How does a binder grip a surface that is part oil and part water? The target here, an odorant binding protein from Ditrysia, has a mostly helical site where methionines and aromatic rings lie beside charged and polar groups. A nanobody must cover the greasy parts without stranding polar atoms. The structures are computed, and every effect on binding is a judgement from a predicted interface, not a measurement.

The target: MSKFFQFLLCCCVIGVSYGKTEAEVKAYFMKLGIQCSRDWNITPDEMVMMQKHKLPDSENARCLMACVYRKAEWMDDKGMFDVAAAEAMVVKTHEEDTTMIENSKKLFEVCKAVNDETVKDGEKGCDRAAHLFKCLTENASKMGFKI

The starting nanobody: QVQLQESGGGLVQAGGSLRLSCAASGNTISIVIMGWYRQAPGKERELVASIFIGGNTNYADSVKGRFTISRDNAKNTVYLQMNSLKPEDTAVYYCAAVQFDFGVFVGLFGPVKRYWGQGTQVTVSS

Structure prediction before any mutation:
């Protein structure tokens, strides 16, 4: 067996997609939140509410979350939760953590029900993003996530 | 922990100006928002102005056009320029800082870390 073939075999193993660390995923969503805050400016009190897993009753807060979910590709251009895209991101990011992947898929399956809800703002997606935020925060601990 | 040190309060005649400063020290990584609150006697503490690390600002309606918030991210310091002061602006002014850790995966925010300064008195005489 040639040394070139053994090198190719080693490179294929090394070339497996690396998942992001928990810290990198947190930094990614923080970056998106800062970017979106330029259009959807929230107050410190509103940010504290969101950190307590409660979405403020304001257009800026709802649309901030829609902006974040769209930039993450978890929400499509019609304002719908893209379950397949969210699952693909988790699989790519956490491919060595089968428990994280399984729990994430359970959470997204429960929360895809937000797509069946009627929202007043239609394809703008801010109201559906609020429903998605609520669903994710209400069900995450049941699925083994610390929140 | 984060410590906040305010300065610049005092007594001023109506129509005058003051500039408040607040420096953050300690573990200042991930301070995303800094701002100023005020509390007049018998009133609840209210937001006056806030500024994101990216420069976006918020103002209470009662101070728009008169107050300007700014920050120096390298120094972790926030400033409040208060012009055209009114007796109604009399209060203890508190610096606040909000530090974040976003939830890993669902876009949730991490534990809340909001810090307060000790407060600085602003008195506007008529």
């Amino acid at each position: 067996m040639s040394k070139f073939f053994q090198f190719l075999l080693c490179c294929c193993v090394i070339g497996v997609s690396y998942g992001k660390t928990e810290a990198e995923v947190k930094a990614y969503f923080m970056k998106l939140g800062i970017q979106c805050s330029r259009d959807w400016n929230i107050t410190p009190d509103e940010m504290v509410m969101m950190q307590k897993h409660k979405l403020p009753d304001s257009e800026n807060a709802r649309c901030l979350m829609a902006c974040v979910y769209r930039k993450a590709e978890w929400m499509d251009d019609k304002g719908m939760f893209d379950v397949a895209a969210a699952e693909a991101m988790v699989v790519k990011t956490h491919e060595e953590d089968t428990t994280m992947i399984e729990n994430s898929k359970k959470l997204f399956e429960v929360c895809k029900a937000v797509n069946d809800e009627t929202v007043k703002d239609g394809e703008k997606g801010c109201d559906r993003a609020a429903h998605l935020f609520k669903c994710l925060t209400e069900n995450a601990s049941k699925m083994g996530f610390k929140i | 922990q984060v410590q906040l040190q305010e300065s610049g309060g005092g007594l001023v005649q109506a129509g005058g100006s003051l500039r408040l400063s607040c420096a953050a020290s300690g573990n200042t990584i991930s301070i995303v928002i800094m701002g100023w609150y005020r509390q007049a006697p018998g009133k609840e503490r209210e937001l006056v102005a806030s500024i994101f690390i990216g420069g976006n600002t918020n103002y209470a309606d009662s101070v728009k056009g008169r107050f300007t918030i700014s920050r120096d991210n390298a120094k972790n310091t926030v400033y409040l320029q208060m012009n055209s002061l009114k007796p109604e602006d009399t209060a203890v002014y508190y610096c606040a800082a909000v530090q974040f850790d976003f939830g890993v995966f669902v876009g949730l925010f991490g534990p809340v870390k909001r810090y307060w300064g000790q407060g600085t008195q602003v008195t506007v005489s008529s």

Numbering runs sequentially along each chain, not by an antibody scheme. Substitutions are always in the binder, and each step is compared with the baseline, the best design so far.

## Positions 52, 54 and 103

How would you characterise binding after F52N, G54Q and G103T? It is predicted to improve, and all three enter the baseline.

In CDR2, F52 lies against the target's S37, I42 and M47; N52 instead hydrogen-bonds to the S37 backbone and N41. Where G54 only grazes target R38, Q54 packs against S37 and R38 and bonds to the I34 backbone. T103 in CDR3 finds no steady partner, and binder N58 loses two hydrogen bonds. Amides plausibly suit these exposed backbone atoms, though no single substitution can claim the gain.

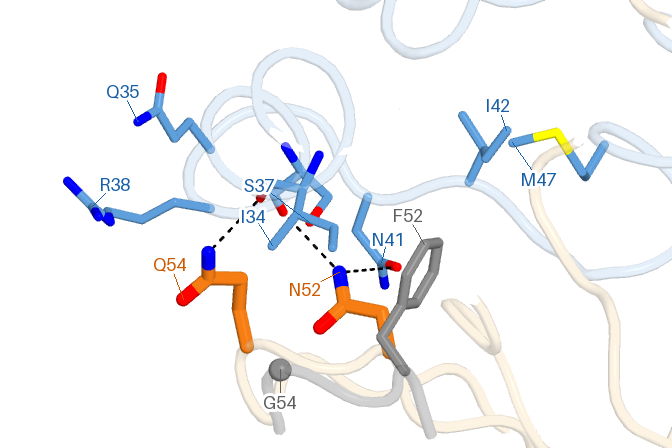
F52N and G54Q near I34, S37, R38 and N41, with old side chains gray, new ones orange and target residues blue. These views use one predicted model apiece and draw its polar contacts as dashes; the text follows the consensus of the predictions, so the two can differ.

## Position 58

Suppose I claim that N58H makes a better binder: do you agree? Disagree; the prediction is about equal, and the baseline stands. Asparagine and histidine both rest on target T43, so this CDR2 contact hardly changes.

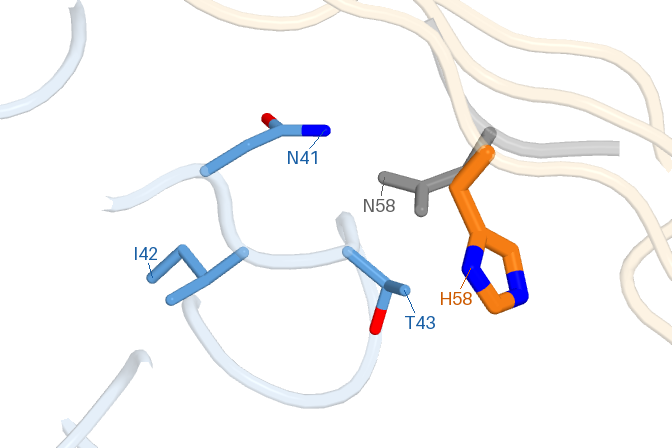
N58H beside target N41, I42 and T43.

## Positions 104, 105 and 114

Would you regret ordering V104E, F105M and R114Y? Probably, since predicted binding is far worse.

In the baseline's CDR3, V104 has no steady partner, F105 touches target M100, and R114 pairs with target D45 while leaning on V48. Tyrosine cannot make that salt bridge, but the variant has no reliable pose in which to assign blame.

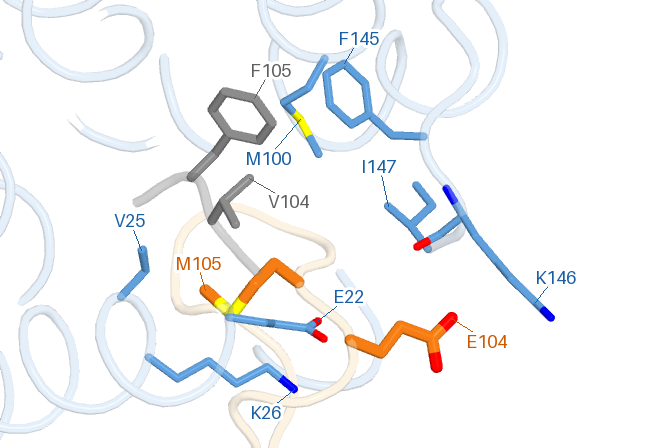
F105M and V104E, laid onto the earlier design's pose, near target E22, K26, M100 and F145.

## Positions 54, 106 and 109

Do Q54D, V106G and F109Y sacrifice binding strength? Yes, heavily, according to the model.

D54 gains a salt bridge to target R38 but gives up the I34 backbone bond. In CDR3, glycine removes V106's packing on target W74. F109 sits among the target's M47, M50, Q51, M65 and F133, whereas Y109 merely brushes E22, K26 and K146. The lost nonpolar contact may outweigh the new charge pair.

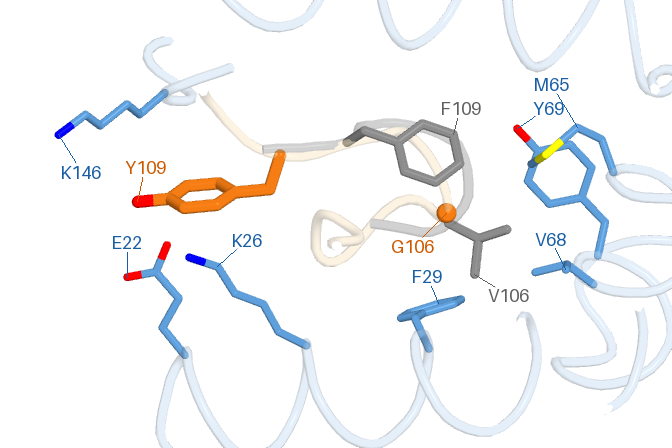
F109Y and V106G, with target E22, K26, F29, M65 and Y69.

## Positions 107 and 114

True or false: G107Y with R114I changes binding very little? False; predicted binding deteriorates sharply.

G107 in CDR3 lightly touches the target's M65, Y69, F133 and T137, perhaps leaving no room for a ring. Isoleucine at 114 cannot pair with target D45. Either could matter, and no trustworthy pose emerges to decide between them.

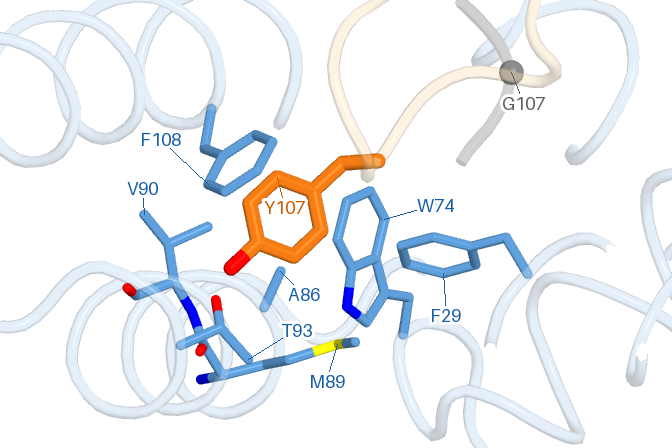
G107Y, laid onto the earlier design's pose, near target F29, W74, V90 and F108.

## Positions 50 and 107

What happens to binding with S50G and G107I? It is predicted to weaken.

Glycine at 50, in CDR2, nearly loses serine's contact with target P44. I107 adds packing on target W74 and L136, while binder F102 loses M30. Added hydrophobic contact is no guarantee: a branched residue may restrict a loop shape that glycine permits.

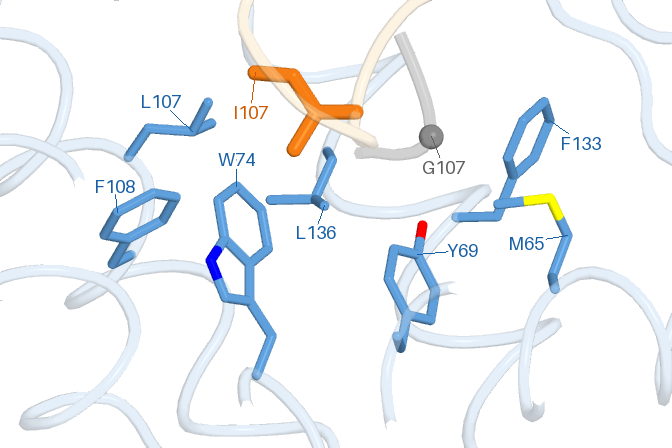
G107I among target M65, Y69, W74 and L136.

## Position 98

Would you agree that V98Y beats the baseline? You should disagree; it is expected to bind far worse.

V98 in CDR3 fits against target P44 and M47, while tyrosine touches P44 and V48. Elsewhere, binder I33 loses I42, Y37 loses its packing on D45, and N52 loses its S37 backbone bond. The ring seems too bulky, disturbing contacts well beyond its own.

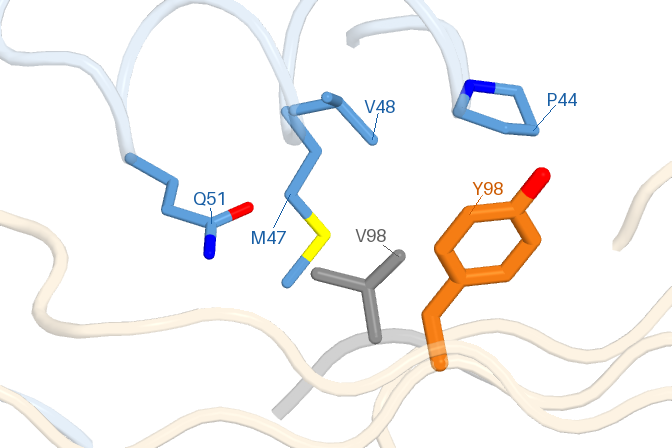
V98Y beside target P44, M47 and V48.

## Positions 30 and 50

Is S30T with S50G an order to regret? Not really; predicted binding is unchanged, and we keep the baseline.

Threonine in CDR1 touches target M30 just as serine does, and G50 again loosens the P44 contact. Since S50G is tolerated here, G107I becomes the likelier cause of the earlier decline.

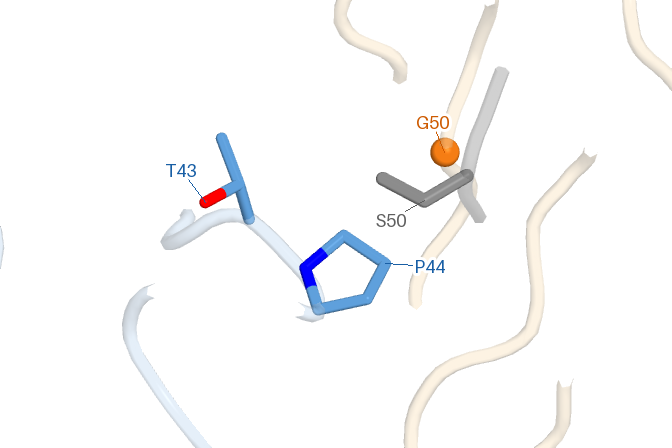
S50G next to target T43 and P44.

## Position 99

Does Q99E give up binding strength? No, modelled strength improves, and E99 joins the baseline.

Both residues bond to target Q51 through their CDR3 backbone, so the local contact does not explain the gain. The pose shifts: binder V32 reaches M47, I33 trades I42 for T43, and F100 trades M30 for M50, while L108 loses T137. The benefit may come from this reseating.

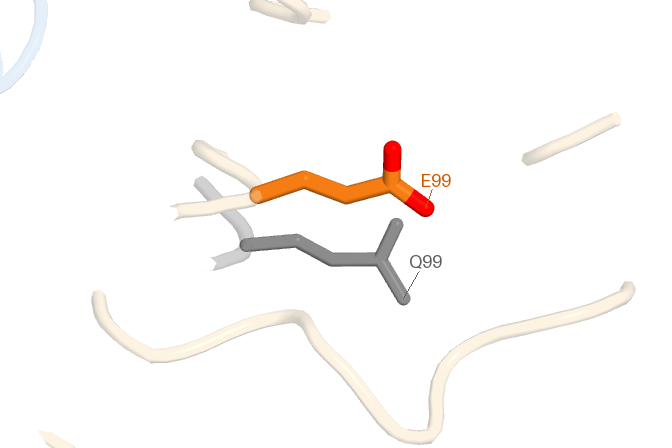
Q99E, with no target residue close enough to be drawn.

## Position 105

Is it true that F105Y makes little difference? True, as far as predicted binding goes, and the baseline stays.

F105 now occupies a hydrophobic pocket formed by the target's M50, L64, M65, V68, Y69 and F133, with a backbone bond to Y69. In a shifted pose, Y105 lies against target H94, M100 and F145 instead. The hydroxyl may suit the pocket poorly, with the other surface compensating.

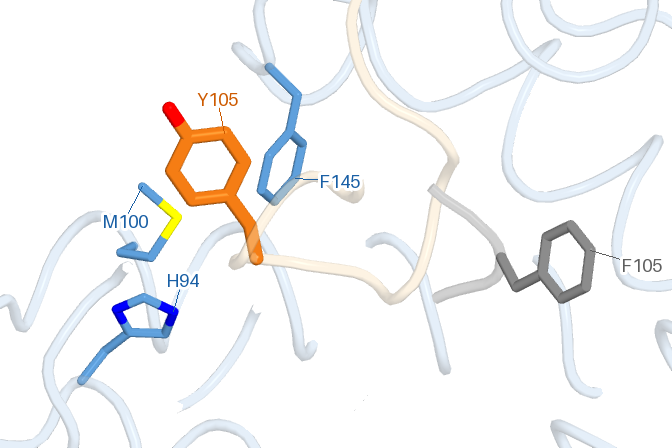
F105Y near target H94, M100 and F145, with the old binder laid onto the new pose.

## Positions 54 and 102

How would you describe the effect of Q54D and F102Y? Predicted binding is badly impaired.

D54 again swaps the I34 backbone bond for a salt bridge with target R38, and binder N52 loses its S37 bond. F102 in CDR3 covers target F29, M30 and G33; tyrosine keeps only F29. Both loops lose contacts, and their shares cannot be separated.

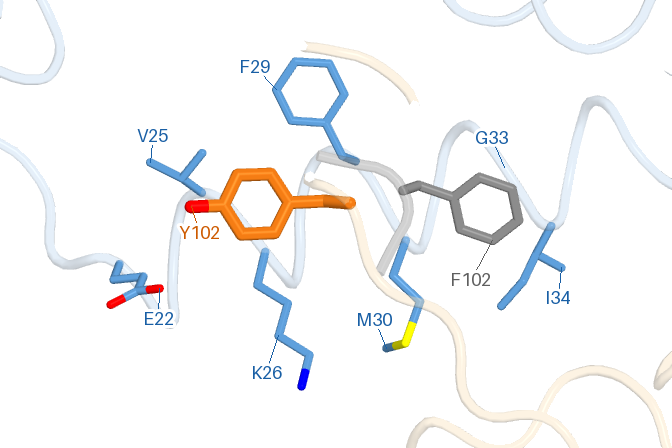
F102Y beside target K26, F29, M30 and G33.

## Positions 58 and 102

Someone claims that N58I with F102R binds better; do you agree? Disagree, because the model ranks it far lower.

I58 turns glancing contacts into packing on target N41, I42 and T43. R102, however, leaves the F29 patch for target K26, a like charge. The pose shifts, and binder N52 loses its S37 bond. A cation may be unwelcome here, although it is never tried alone.

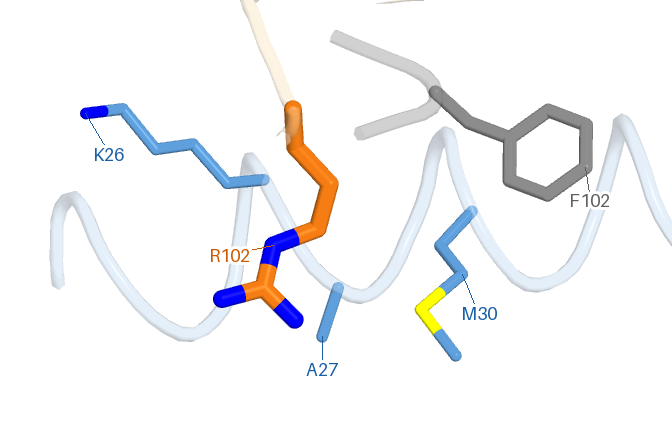
F102R near target K26, A27 and M30, with the old binder laid onto the new pose.

## Position 33

Might you regret ordering I33F? Probably; binding is predicted to get worse.

In CDR1, phenylalanine keeps isoleucine's contacts with target T43, P44 and M47 and adds I42, but binder V98 loses P44. As at position 98, a ring appears to crowd a space that suits an aliphatic side chain.

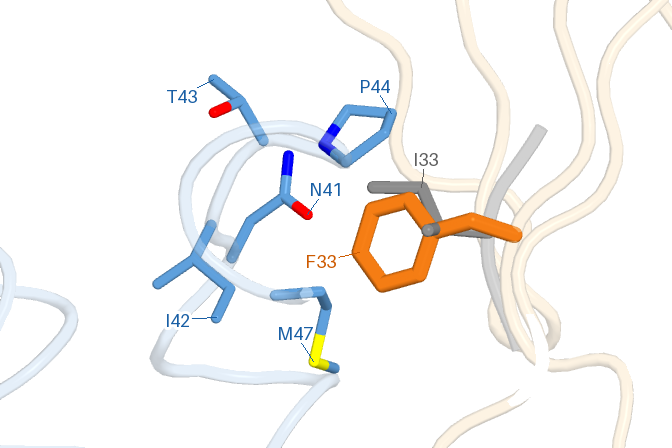
I33F against target I42, T43, P44 and M47.

## Position 56

Does N56K cost binding strength? No, computed strength is preserved, though the baseline is not replaced.

N56 in CDR2 bonds to the backbone of target S37 and R38 and packs on N41. Lysine keeps only the packing. Those bonds seem dispensable, perhaps because neighbouring amides hold the same stretch.

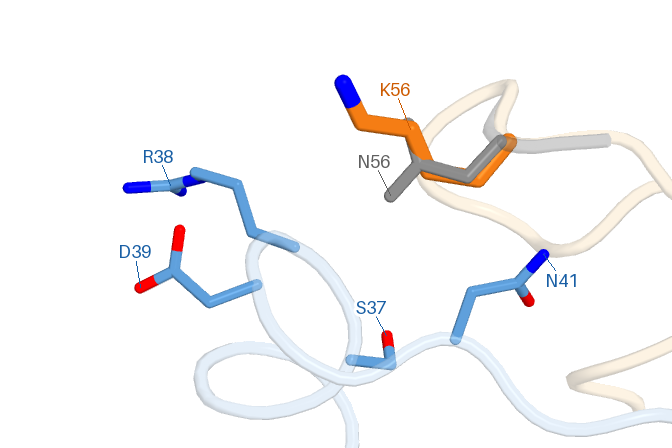
N56K near target S37, R38 and N41.

## Positions 54 and 100

True or false: Q54D with F100N leaves binding much as it is? False; it falls steeply in the prediction.

F100 in CDR3 packs on target M47, M50 and Q51, and asparagine retains only M47. D54 repeats its trade, and binder N56 loses its R38 backbone bond. Every variant carrying Q54D fares far worse, which casts suspicion on an aspartate that cannot donate glutamine's hydrogen bond, but does not isolate it.

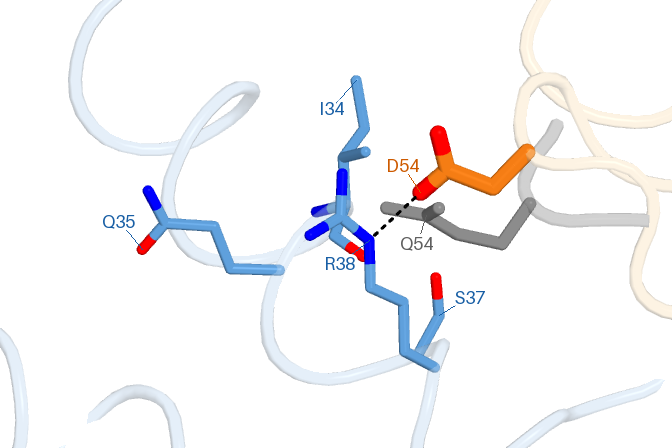
Q54D beside target I34, S37 and R38.

## Positions 102, 104 and 109

What is your verdict on F102G, V104I and F109P? Predicted binding is about the same, so the baseline remains.

G102 all but abandons the target's F29 patch. I104 packs on target M50 and Q51, which valine at most grazes, and P109 keeps target I147 while exchanging H53 for K146. These CDR3 changes may offset one another, but the ring at 102 is evidently not indispensable.

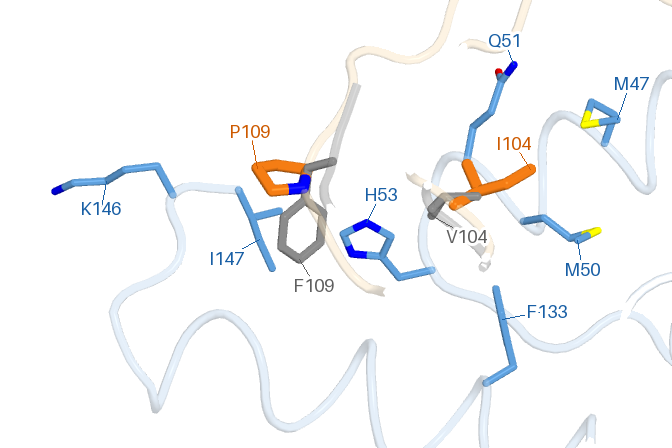
F109P and V104I, with target M50, Q51, H53, K146 and I147.

## Positions 58 and 100

Would you accept the claim that N58H with F100E outdoes the baseline? Yes, it is predicted to bind better, and both are carried forward.

H58 firms up the contact with target T43. E100 keeps M47, gives up M50 and hydrogen-bonds to target Q51, while binder D101 gains a backbone bond with M30 and F102 reaches M47. Glutamate's length may let it both pack and bond, which N100 does not. N58H alone is neutral on an earlier baseline, so F100E is the likelier contributor.

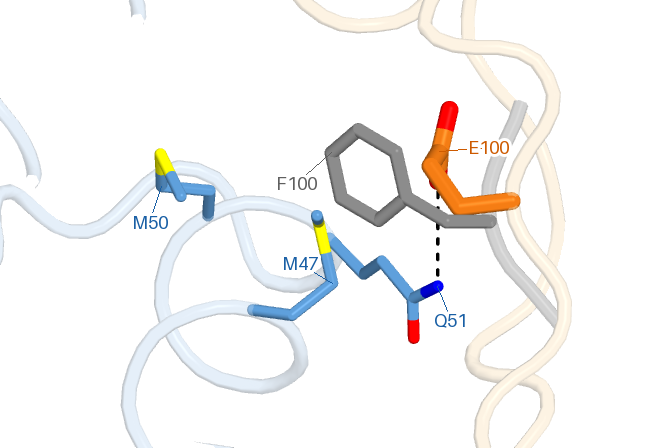
F100E beside target M47, M50 and Q51.

## Positions 33, 103 and 104

Would ordering I33T, T103V and V104D be cause for regret? Very likely; the modelled binding is far weaker.

Of I33's target partners, I42, P44 and M47, threonine keeps only P44. V103 loses threonine's packing on target K26 and F29, and D104 moves from the edge of target M50 and F133 to graze V25, K26 and F29. The pose shifts, and binder T57 loses its backbone bond to N41. Lost packing and a misplaced charge may both contribute.

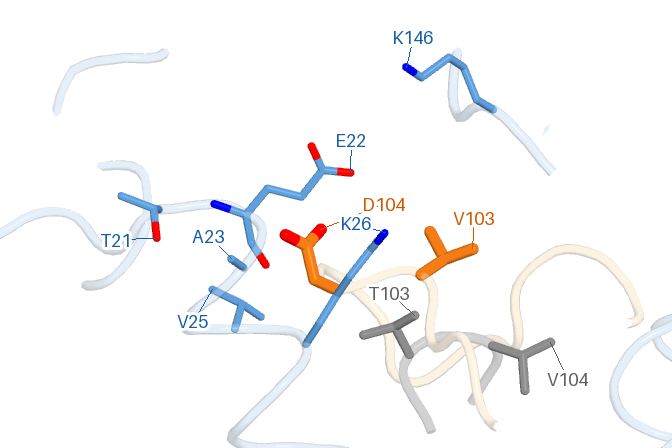
V104D and T103V near target E22, V25, K26 and K146, with the old binder laid onto the new pose.

## What the target asks for

The best design carries F52N, G54Q, N58H, Q99E, F100E and G103T. It is predicted to bind far better than the start, with a confidently modelled interface.

Its sequence: QVQLQESGGGLVQAGGSLRLSCAASGNTISIVIMGWYRQAPGKERELVASINIQGNTHYADSVKGRFTISRDNAKNTVYLQMNSLKPEDTAVYYCAAVEEDFTVFVGLFGPVKRYWGQGTQVTVSS

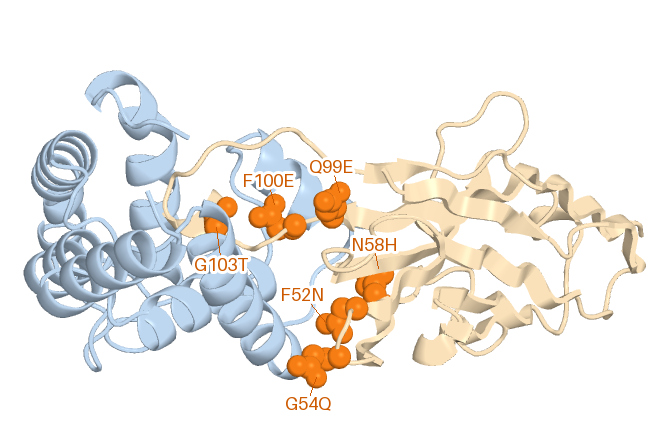
The final complex, with the target pale blue, the binder pale orange and side chains that differ from the start as orange spheres.

So what do the predictions favor? In CDR2, they favor amides at 52 and 54, bonding to the target's I34 and S37 backbone and to N41; positions 56 and 58 are more forgiving. Over target P44 and M47, they favor the aliphatic I33 and V98. Near target Q51, they favor glutamates at 99 and 100, the first apparently acting indirectly.

The rest of CDR3 supplies hydrophobic cover: F102 lies on target F29 and M30, F105 fills the pocket around M65 and Y69, and V106 meets W74, though 102 and 105 each tolerate some change. Binder Y37 and R114 hold target D45 by a hydrogen bond and a salt bridge.

The clearest things to avoid are rings at 33 and 98. On the weaker evidence of combined substitutions, the predictions also disfavor bulk at 107, aspartate at 54, acids at 104, tyrosine or arginine at 102, and removal of R114.